# Side-chain substitutions in a nanobody directed at NirD

The target was the nitrite reductase small subunit NirD.

Target sequence: MTETTTETPTETPTETTTETTETARDIRVVRLAAGDDWLAVCDRSLLTPGRGVAALLPDGRQVALFLDRAGRAYAIDNRDPFTGAYVLSRGLVGSDGGQPFIASPLLKQRFDLATGACLDDDEVTVAVFEVRAD

Starting nanobody, numbered sequentially along its chain: QVQLQESGGGLVQAGGSLRLSCAASGSGYIINIMGWYRQAPGKQRELVAAIGVLGKTKYANSVKGRFTISRDNAANTVYLQMNSLKPEDTAVYYCNVKAQRYGLGAEDYWGQGTQVTVSS

The two are predicted to dock like this:
Amino acid sequence: MTETTTETPTETPTETTTETTETARDIRVVRLAAGDDWLAVCDRSLLTPGRGVAALLPDGRQVALFLDRAGRAYAIDNRDPFTGAYVLSRGLVGSDGGQPFIASPLLKQRFDLATGACLDDDEVTVAVFEVRAD
Amino acid sequence: QVQLQESGGGLVQAGGSLRLSCAASGSGYIINIMGWYRQAPGKQRELVAAIGVLGKTKYANSVKGRFTISRDNAANTVYLQMNSLKPEDTAVYYCNVKAQRYGLGAEDYWGQGTQVTVSS
């Protein structure tokens, strides 16, 4: 019924700009747009549909990352705007009319993963990050 | 920058109707919320109606049942149908858009305002 485990954060990606990978470029890494650059934030294999991952960016922002069943990646601010807690990556993933959302684990407000809009309060949004995986 | 073009205001007799529209333009934005505020002389600007990208609406109590907000997401245009207008609806009506660029929080953008005058 209720998930009882304290979520242990899955691996917080280390910034990878200091190391050259030995495999095919970028095919297995999730990247976020950061100004004019693309920042590698985690191995794509860490993302599974329905399970979010939190990443800490070099500028201190914390991003929640998600994958849908079609392999499309989504990235939103990890901060729940109703509570201030950095928990959205641990939320319940769902879909409304084909649009994926995340429900906060605390107060259950739902956020559209593509637009950042709160489905439960139109005046609230979370920041959406431009992301690619593949 | 998001740019807003408002239209549809004017002078109307009490009991009449007006339809406001506001088209938002600008590339690279997610337009989350569109809506209308109004400000009468000597009063604070107040929310009239808002509509989110998924179609959920919110209305000031003073306009419920008389005003209807709608939105065309493909055209990034919001409409306010104002029926059964009363003299107390007289105000400057401002289009408001809450929009974000990727990686940045949402910001408010405002139209220049359009006058609605309801004569008794």
């Amino acid at each position: 019924m209720t998930e009882t485990t304290t979520e242990t954060p899955t691996e917080t990606p280390t910034e990878t700009t200091t190391e050259t990978t030995e495999t095919a470029r970028d095919i297995r890494v999730v990247r976020l747009a950061a100004g004019d650059d693309w920042l590698a934030v985690c191995d794509r294999s860490l993302l599974t549909p329905g399970r979010g991952v939190a990443a800490l960016l070099p500028d201190g922002r914390q991003v929640a990352l998600f994958l849908d069943r079609a392999g499309r990646a989504y990235a939103i601010d990890n901060r729940d705007p109703f509570t201030g807690a950095y928990v959205l990556s641990r939320g319940l993933v769902g879909s409304d009319g084909g649009q994926p959302f995340i429900a906060s684990p605390l107060l259950k407000q739902r956020f559209d993963l593509a637009t950042g809009a709160c489905l439960d309060d139109d005046e609230v949004t979370v920041a959406v990050f431009e992301v690619r995986a593949d | 920058q998001v740019q807003l073009q408002e239209s549809g205001g004017g002078l109307v007799q009490a009991g009449g109707s007006l339809r406001l529209s506001c088209a938002a333009s600008g590339s690279g934005y997610i337009i989350n919320i569109m809506g209308w505020y109004r400000q009468a002389p000597g009063k604070q600007r107040e929310l009239v109606a808002a509509i989110g990208v998924l179609g959920k609406t919110k209305y000031a109590n003073s306009v419920k049942g008389r005003f209807t907000i709608s939105r065309d997401n493909a055209a990034n245009t919001v409409y306010l149908q104002m029926n059964s207008l009363k003299p107390e609806d007289t105000a400057v009506y401002y289009c408001n858009v809450k929009a974000q660029r990727y990686g940045l929080g949402a910001e408010d953008y405002w139209g220049q305002g359009t006058q609605v005058t309801v004569s008794s």

All structures and binding outcomes described here were computed from models of the complex, not measured.

## Round 1: Leu54

Phenylalanine in place of the binder's Leu54 left computed binding essentially unchanged. Leucine, in CDR2, had rested against the target's Leu119, whereas the ring lay against its Asp112. One contact apparently paid for the other, and the starting design remained the baseline.

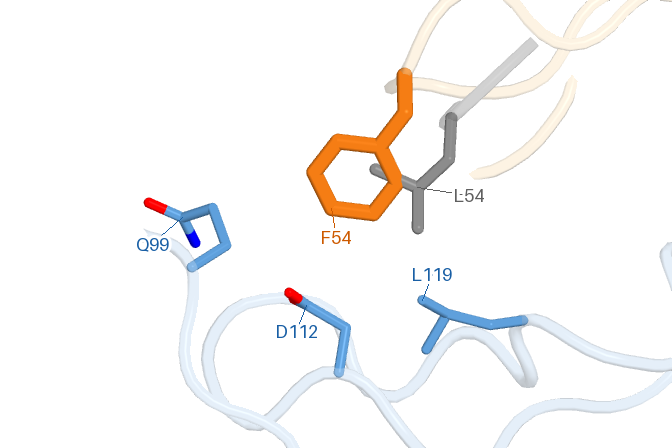
Phenylalanine (orange) in place of Leu54 (gray), with target residues Gln99, Asp112 and Leu119 (blue). Here and below, any dashes link polar atoms that lie close in one sampled model; the text follows the consensus of the predictions, so the two can differ.

## Round 2: Gln100

With phenylalanine in place of Gln100, the modelled interface deteriorated sharply. This CDR3 glutamine had hydrogen-bonded to the target backbone at Thr115, Val126 and Val128. A phenyl ring cannot form such bonds, which probably explains why the variant could not be placed reliably on NirD. Glutamine stayed.

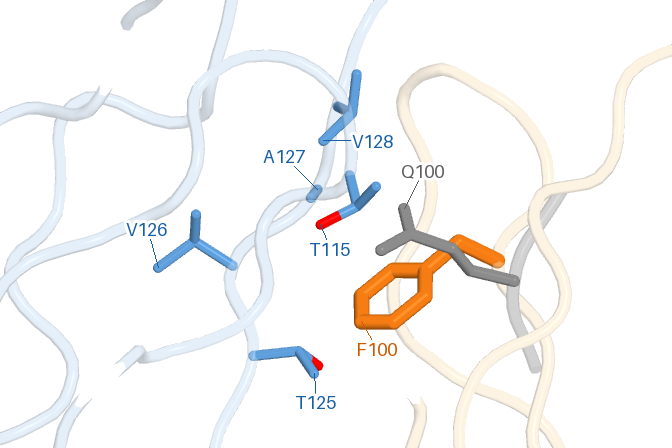
Phenylalanine in place of Gln100, with target Thr115, Val126 and Val128.

## Round 3: Asn32 and Ile33

Isoleucine in place of Asn32, with arginine in place of Ile33, was superior by the score and became the baseline. Ile33 in CDR1 had merely leaned on the target's Asp122 and Glu123, but arginine formed salt bridges with both. Position 32 gave up a hydrogen bond to the backbone of target Thr115 and now only grazed the surface. Charge pairing plausibly outweighed that loss, although neither substitution was tested alone.

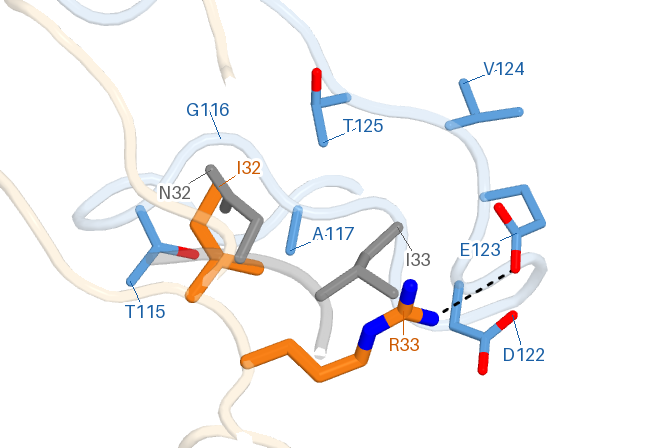
Isoleucine and arginine in place of Asn32 and Ile33, with target Thr115, Asp122, Glu123 and Thr125.

## Round 4: Arg33 and Glu107

Proline in place of Arg33 and tyrosine in place of Glu107 were together predicted to be very harmful, and were discarded. Proline forfeited the salt bridges and scarcely reached target Asp122. Position 107 made no lasting contact in either form, so position 33 was the likelier cause.

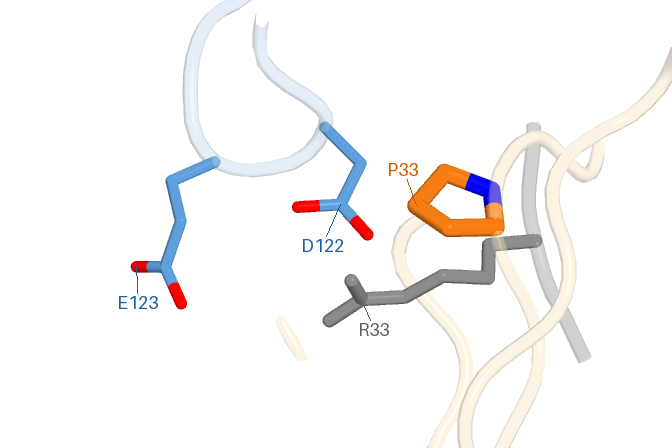
Proline in place of Arg33, with target Asp122 and Glu123.

## Round 5: Lys58 and Gln100

With arginine in place of Lys58 and leucine in place of Gln100, computed binding went down steeply. No dependable complex emerged, and the baseline stood. Arginine preserved the charge with which Lys58 had engaged target Asp122 and Glu123, so suspicion fell mainly on leucine, whose side chain cannot hydrogen-bond to the target backbone.

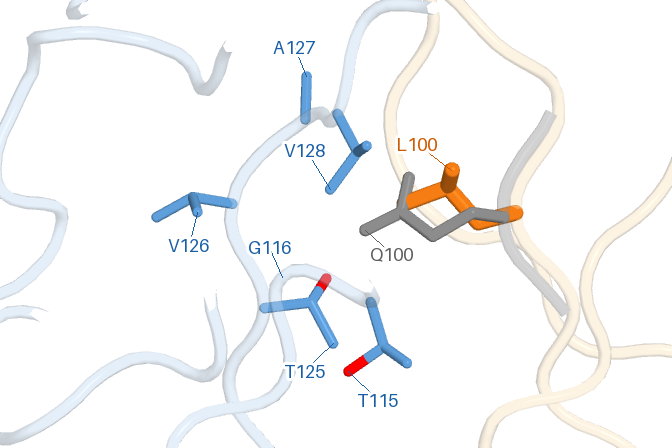
Leucine in place of Gln100, with target Thr115, Val126 and Val128.

## Round 6: Leu54

Phenylalanine in place of Leu54, now on the round 3 baseline, was predicted to be harmless but no real help. Both side chains lay against target Gln99, so the larger one gained no new partner. Leucine was retained.

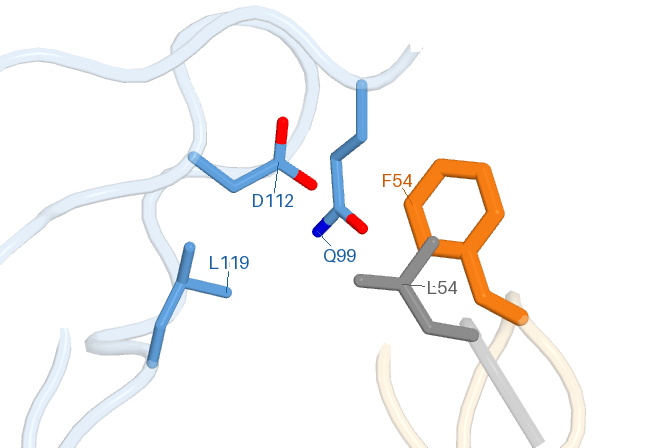
Phenylalanine in place of Leu54, with target Gln99, Asp112 and Leu119.

## Round 7: Leu54 and Leu104

When phenylalanine in place of Leu54 was joined by glycine in place of Leu104, the modelled interface improved, and both were carried forward. Where leucine had met only target Gln99, the ring also covered Asp96, Phe101, Asp112 and Leu119. The binder's Lys98 and Gln100 gained hydrogen bonds to the target backbone at Asp122 and Val128, respectively.

Comparison with round 6 showed that the gain required glycine. Yet Leu104 had made no stable contact, and Gly104 only brushed target Ala127. A smaller, more flexible residue in CDR3 may have let the whole nanobody settle differently.

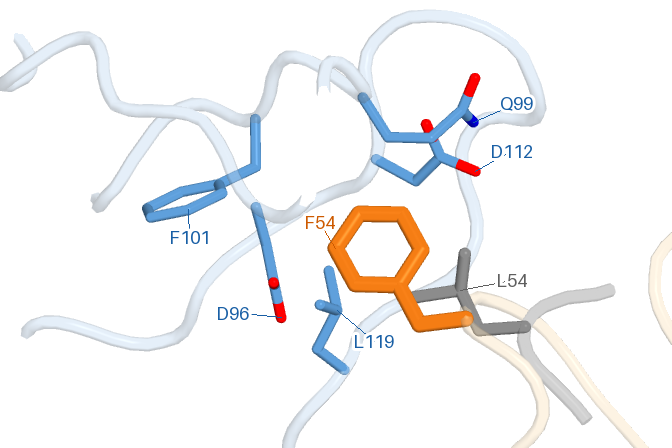
Phenylalanine in place of Leu54, with target Asp96, Gln99, Phe101, Asp112 and Leu119.

## Round 8: Arg33 and Ala106

Lysine in place of Arg33, with histidine in place of Ala106, was inferior by the score and was not kept. Lysine maintained the salt bridges to target Asp122 and Glu123 but lacked arginine's hydrogen bond to the Asp122 backbone. Histidine added a hydrogen bond to target Thr125, while the binder's Val53 lost packing. Either substitution could have been responsible.

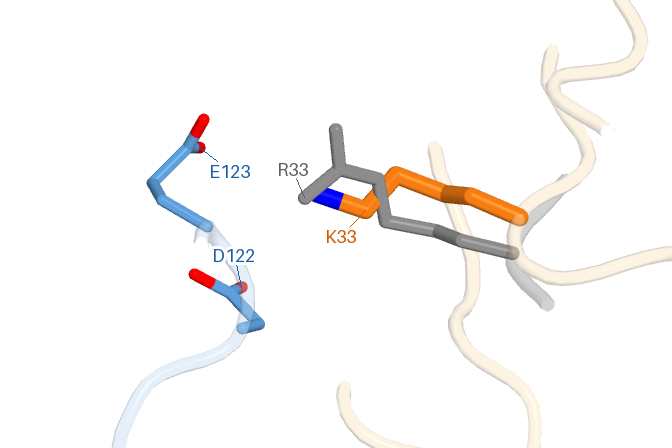
Lysine in place of Arg33, with target Asp122 and Glu123.

## Round 9: Phe54 and Gln100

Tyrosine in place of Phe54 and arginine in place of Gln100 were jointly expected to hurt. Of phenylalanine's target partners, tyrosine kept only Gln99 and Asp112. Arginine bonded to target Thr125 and the Val126 backbone, but not to the backbone at Thr115 or Val128. The binder's Arg33 also lost its salt bridges, suggesting a wider disturbance. The baseline was unchanged.

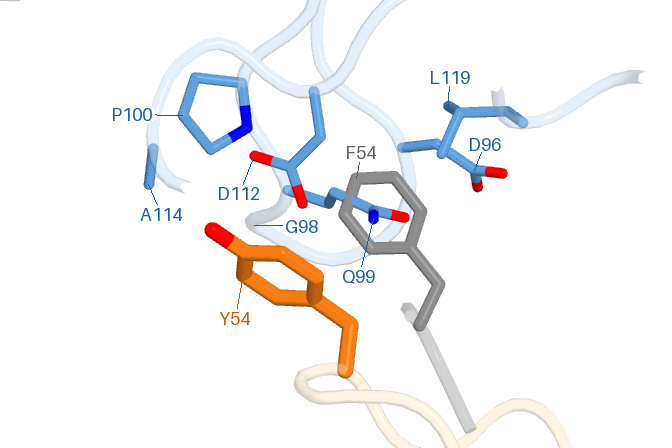
Tyrosine in place of Phe54, with target Asp96, Gln99, Asp112 and Leu119.

## Round 10: Arg33

Leucine in place of Arg33 sent computed binding far down. It made only glancing contact with target Asp122, losing the backbone hydrogen bond there and the salt bridges to Asp122 and Glu123. This lone substitution isolated the value of arginine, presumably a matter of charge and hydrogen bonding at an acidic patch. Arginine stayed.

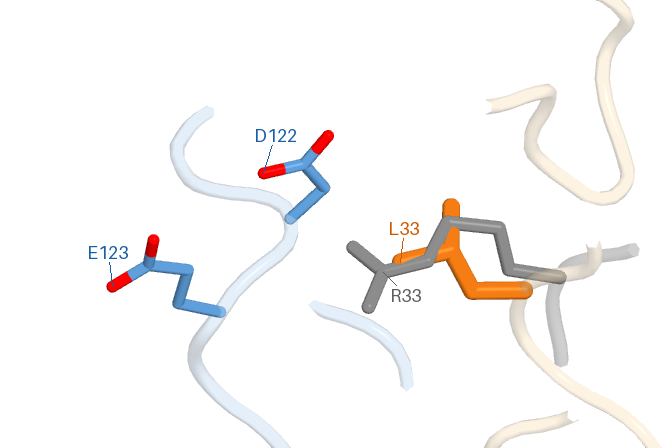
Leucine in place of Arg33, with target Asp122 and Glu123.

## Round 11: Tyr29

Aspartate in place of Tyr29 was predicted to be helpful and entered the baseline. Neither residue at this CDR1 position touched NirD consistently, so the contacts did not explain the gain.

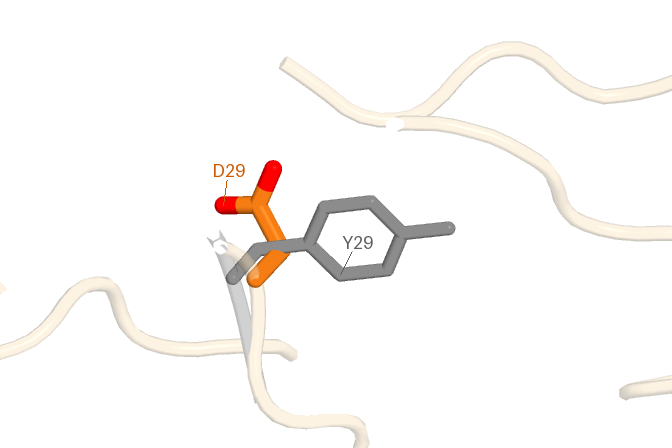
Aspartate in place of Tyr29, with no target residue near enough to be drawn.

## Round 12: Phe54 and Tyr102

With glutamate in place of Phe54 and arginine in place of Tyr102, the modelled interface deteriorated greatly. Glutamate lost most of the ring's packing and brought a negative charge close to target Asp96. Tyr102 had lain across target Val128, Phe129 and Glu130, whereas arginine met only Glu130. Repulsion and lost packing may both have contributed, and the pair was dropped.

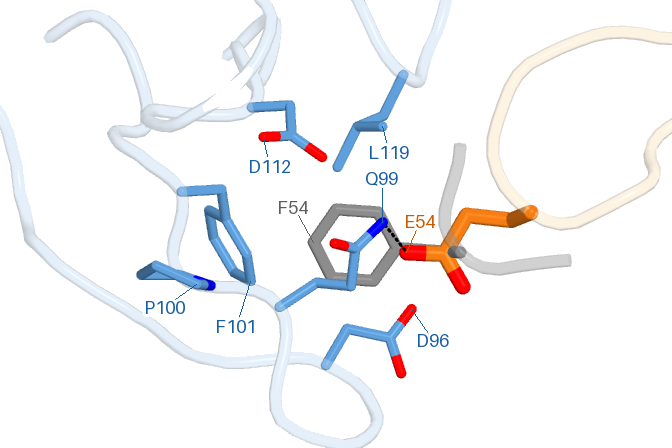
Glutamate in place of Phe54, with target Asp96, Gln99, Phe101 and Asp112.

## Round 13: Ile30

Histidine in place of Ile30 was inferior by the score and was set aside. Both residues sat against target Thr115 and Val128, so the contacts offered no clear cause. A flat, polar ring may suit that surface less well than a branched hydrocarbon.

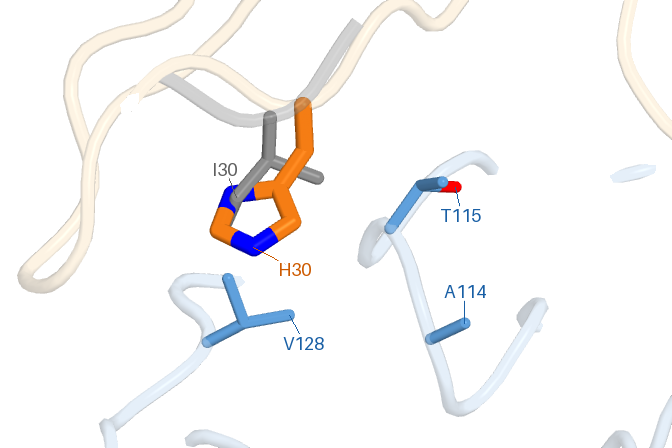
Histidine in place of Ile30, with target Ala114, Thr115 and Val128.

## Round 14: Arg33 and Tyr102

Lysine in place of Arg33, combined with leucine in place of Tyr102, was expected to hurt severely. The models gave no trustworthy arrangement from which to read new contacts. Losing both the guanidinium group at target Asp122 and the ring over target Val128 to Glu130 may have been too much. Neither substitution was adopted.

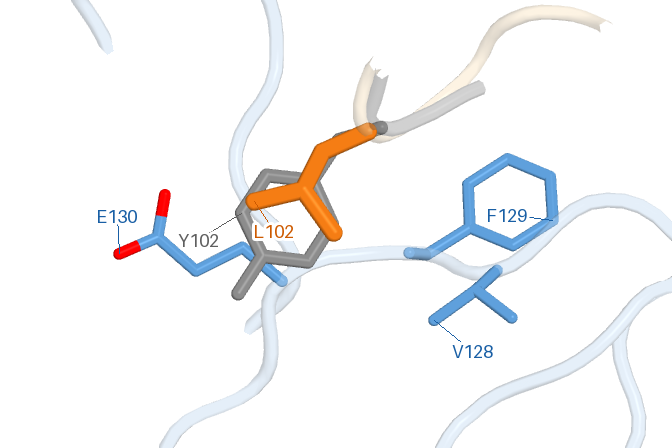
Leucine in place of Tyr102, with target Val128, Phe129 and Glu130.

## Round 15: Phe54 and Gly103

Leucine in place of Phe54 and alanine in place of Gly103 lowered computed binding greatly, and the baseline held. Leucine did not reach target Phe101 or Asp112. Alanine kept the main-chain bond with target Val128 and touched Phe129, but lost glycine's backbone hydrogen bond to target Arg61. Even a methyl group may have shifted the loop, though the two effects could not be separated.

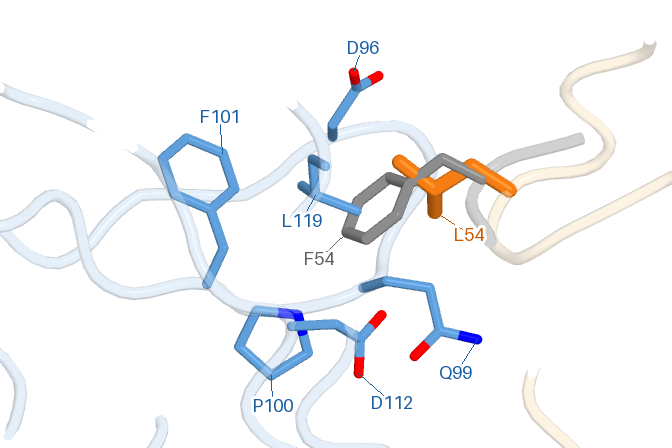
Leucine in place of Phe54, with target Asp96, Phe101, Asp112 and Leu119.

## Round 16: Phe54 and Tyr102

Leucine in place of Phe54, with phenylalanine in place of Tyr102, was far inferior by the score and was rejected. Phe102 kept all of tyrosine's packing partners, whereas Leu54 retained only target Asp96 and Gln99. As in round 15, the binder's Lys56 lost its hydrogen bond to the backbone of target Leu119. This pointed toward position 54, without excluding a role for the tyrosine hydroxyl.

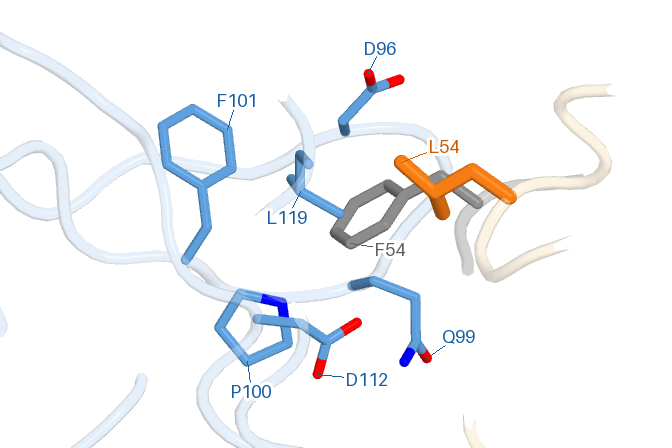
Leucine in place of Phe54, with target Asp96, Gln99, Phe101 and Leu119.

## Round 17: Ile30

Valine in place of Ile30 was predicted to be harmful. Shorter by one carbon, it still touched target Thr115 but no longer met Val128, suggesting that reach mattered as well as hydrocarbon character. Isoleucine remained.

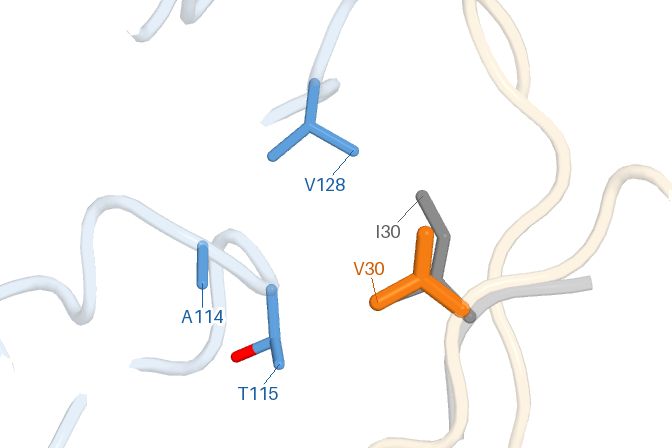
Valine in place of Ile30, with target Ala114, Thr115 and Val128.

## The resulting design

The best design was the baseline set in round 11, carrying Asp29, Ile32, Arg33, Phe54 and Gly104. It was far superior to the start by the score, and its interface was predicted with moderate confidence.

Final sequence: QVQLQESGGGLVQAGGSLRLSCAASGSGDIIIRMGWYRQAPGKQRELVAAIGVFGKTKYANSVKGRFTISRDNAANTVYLQMNSLKPEDTAVYYCNVKAQRYGGGAEDYWGQGTQVTVSS

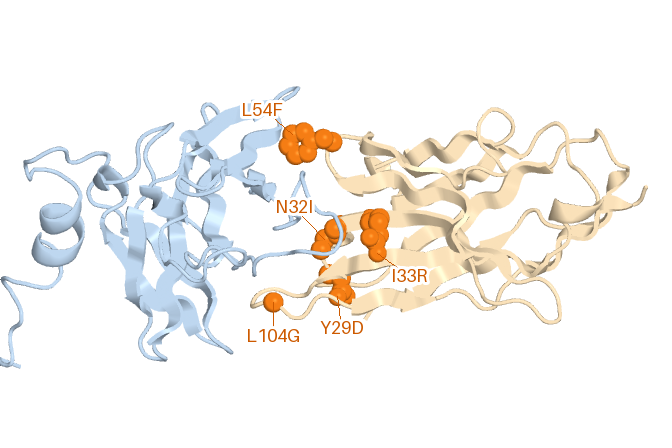
The final complex, with NirD pale blue, the nanobody pale orange and side chains that differ from the start as orange spheres.

## What NirD asks of a binder

The predictions favored two polar anchors on the binder: arginine at 33, facing the target's acidic Asp122 and Glu123, and glutamine at 100, bonding to the target backbone. The binder's Lys56, Lys58 and Lys98 supplied further polar contacts.

For packing, they favored isoleucine at 30, spanning target Thr115 and Val128, and phenylalanine at 54, which spread over the patch around target Phe101 only once glycine occupied 104. Tyrosine at 102 and glycine at 103 appeared worth keeping, although they were changed only alongside other residues. Aspartate was preferred to tyrosine at 29 for no visible reason.

The models argued against hydrophobic side chains at 33 or 100, and against a shorter or more polar one at 30. Paired substitutions gave less direct warnings against lysine at 33, arginine at 100, and exchanging the seated Phe54 for leucine, tyrosine or an acid beside target Asp96.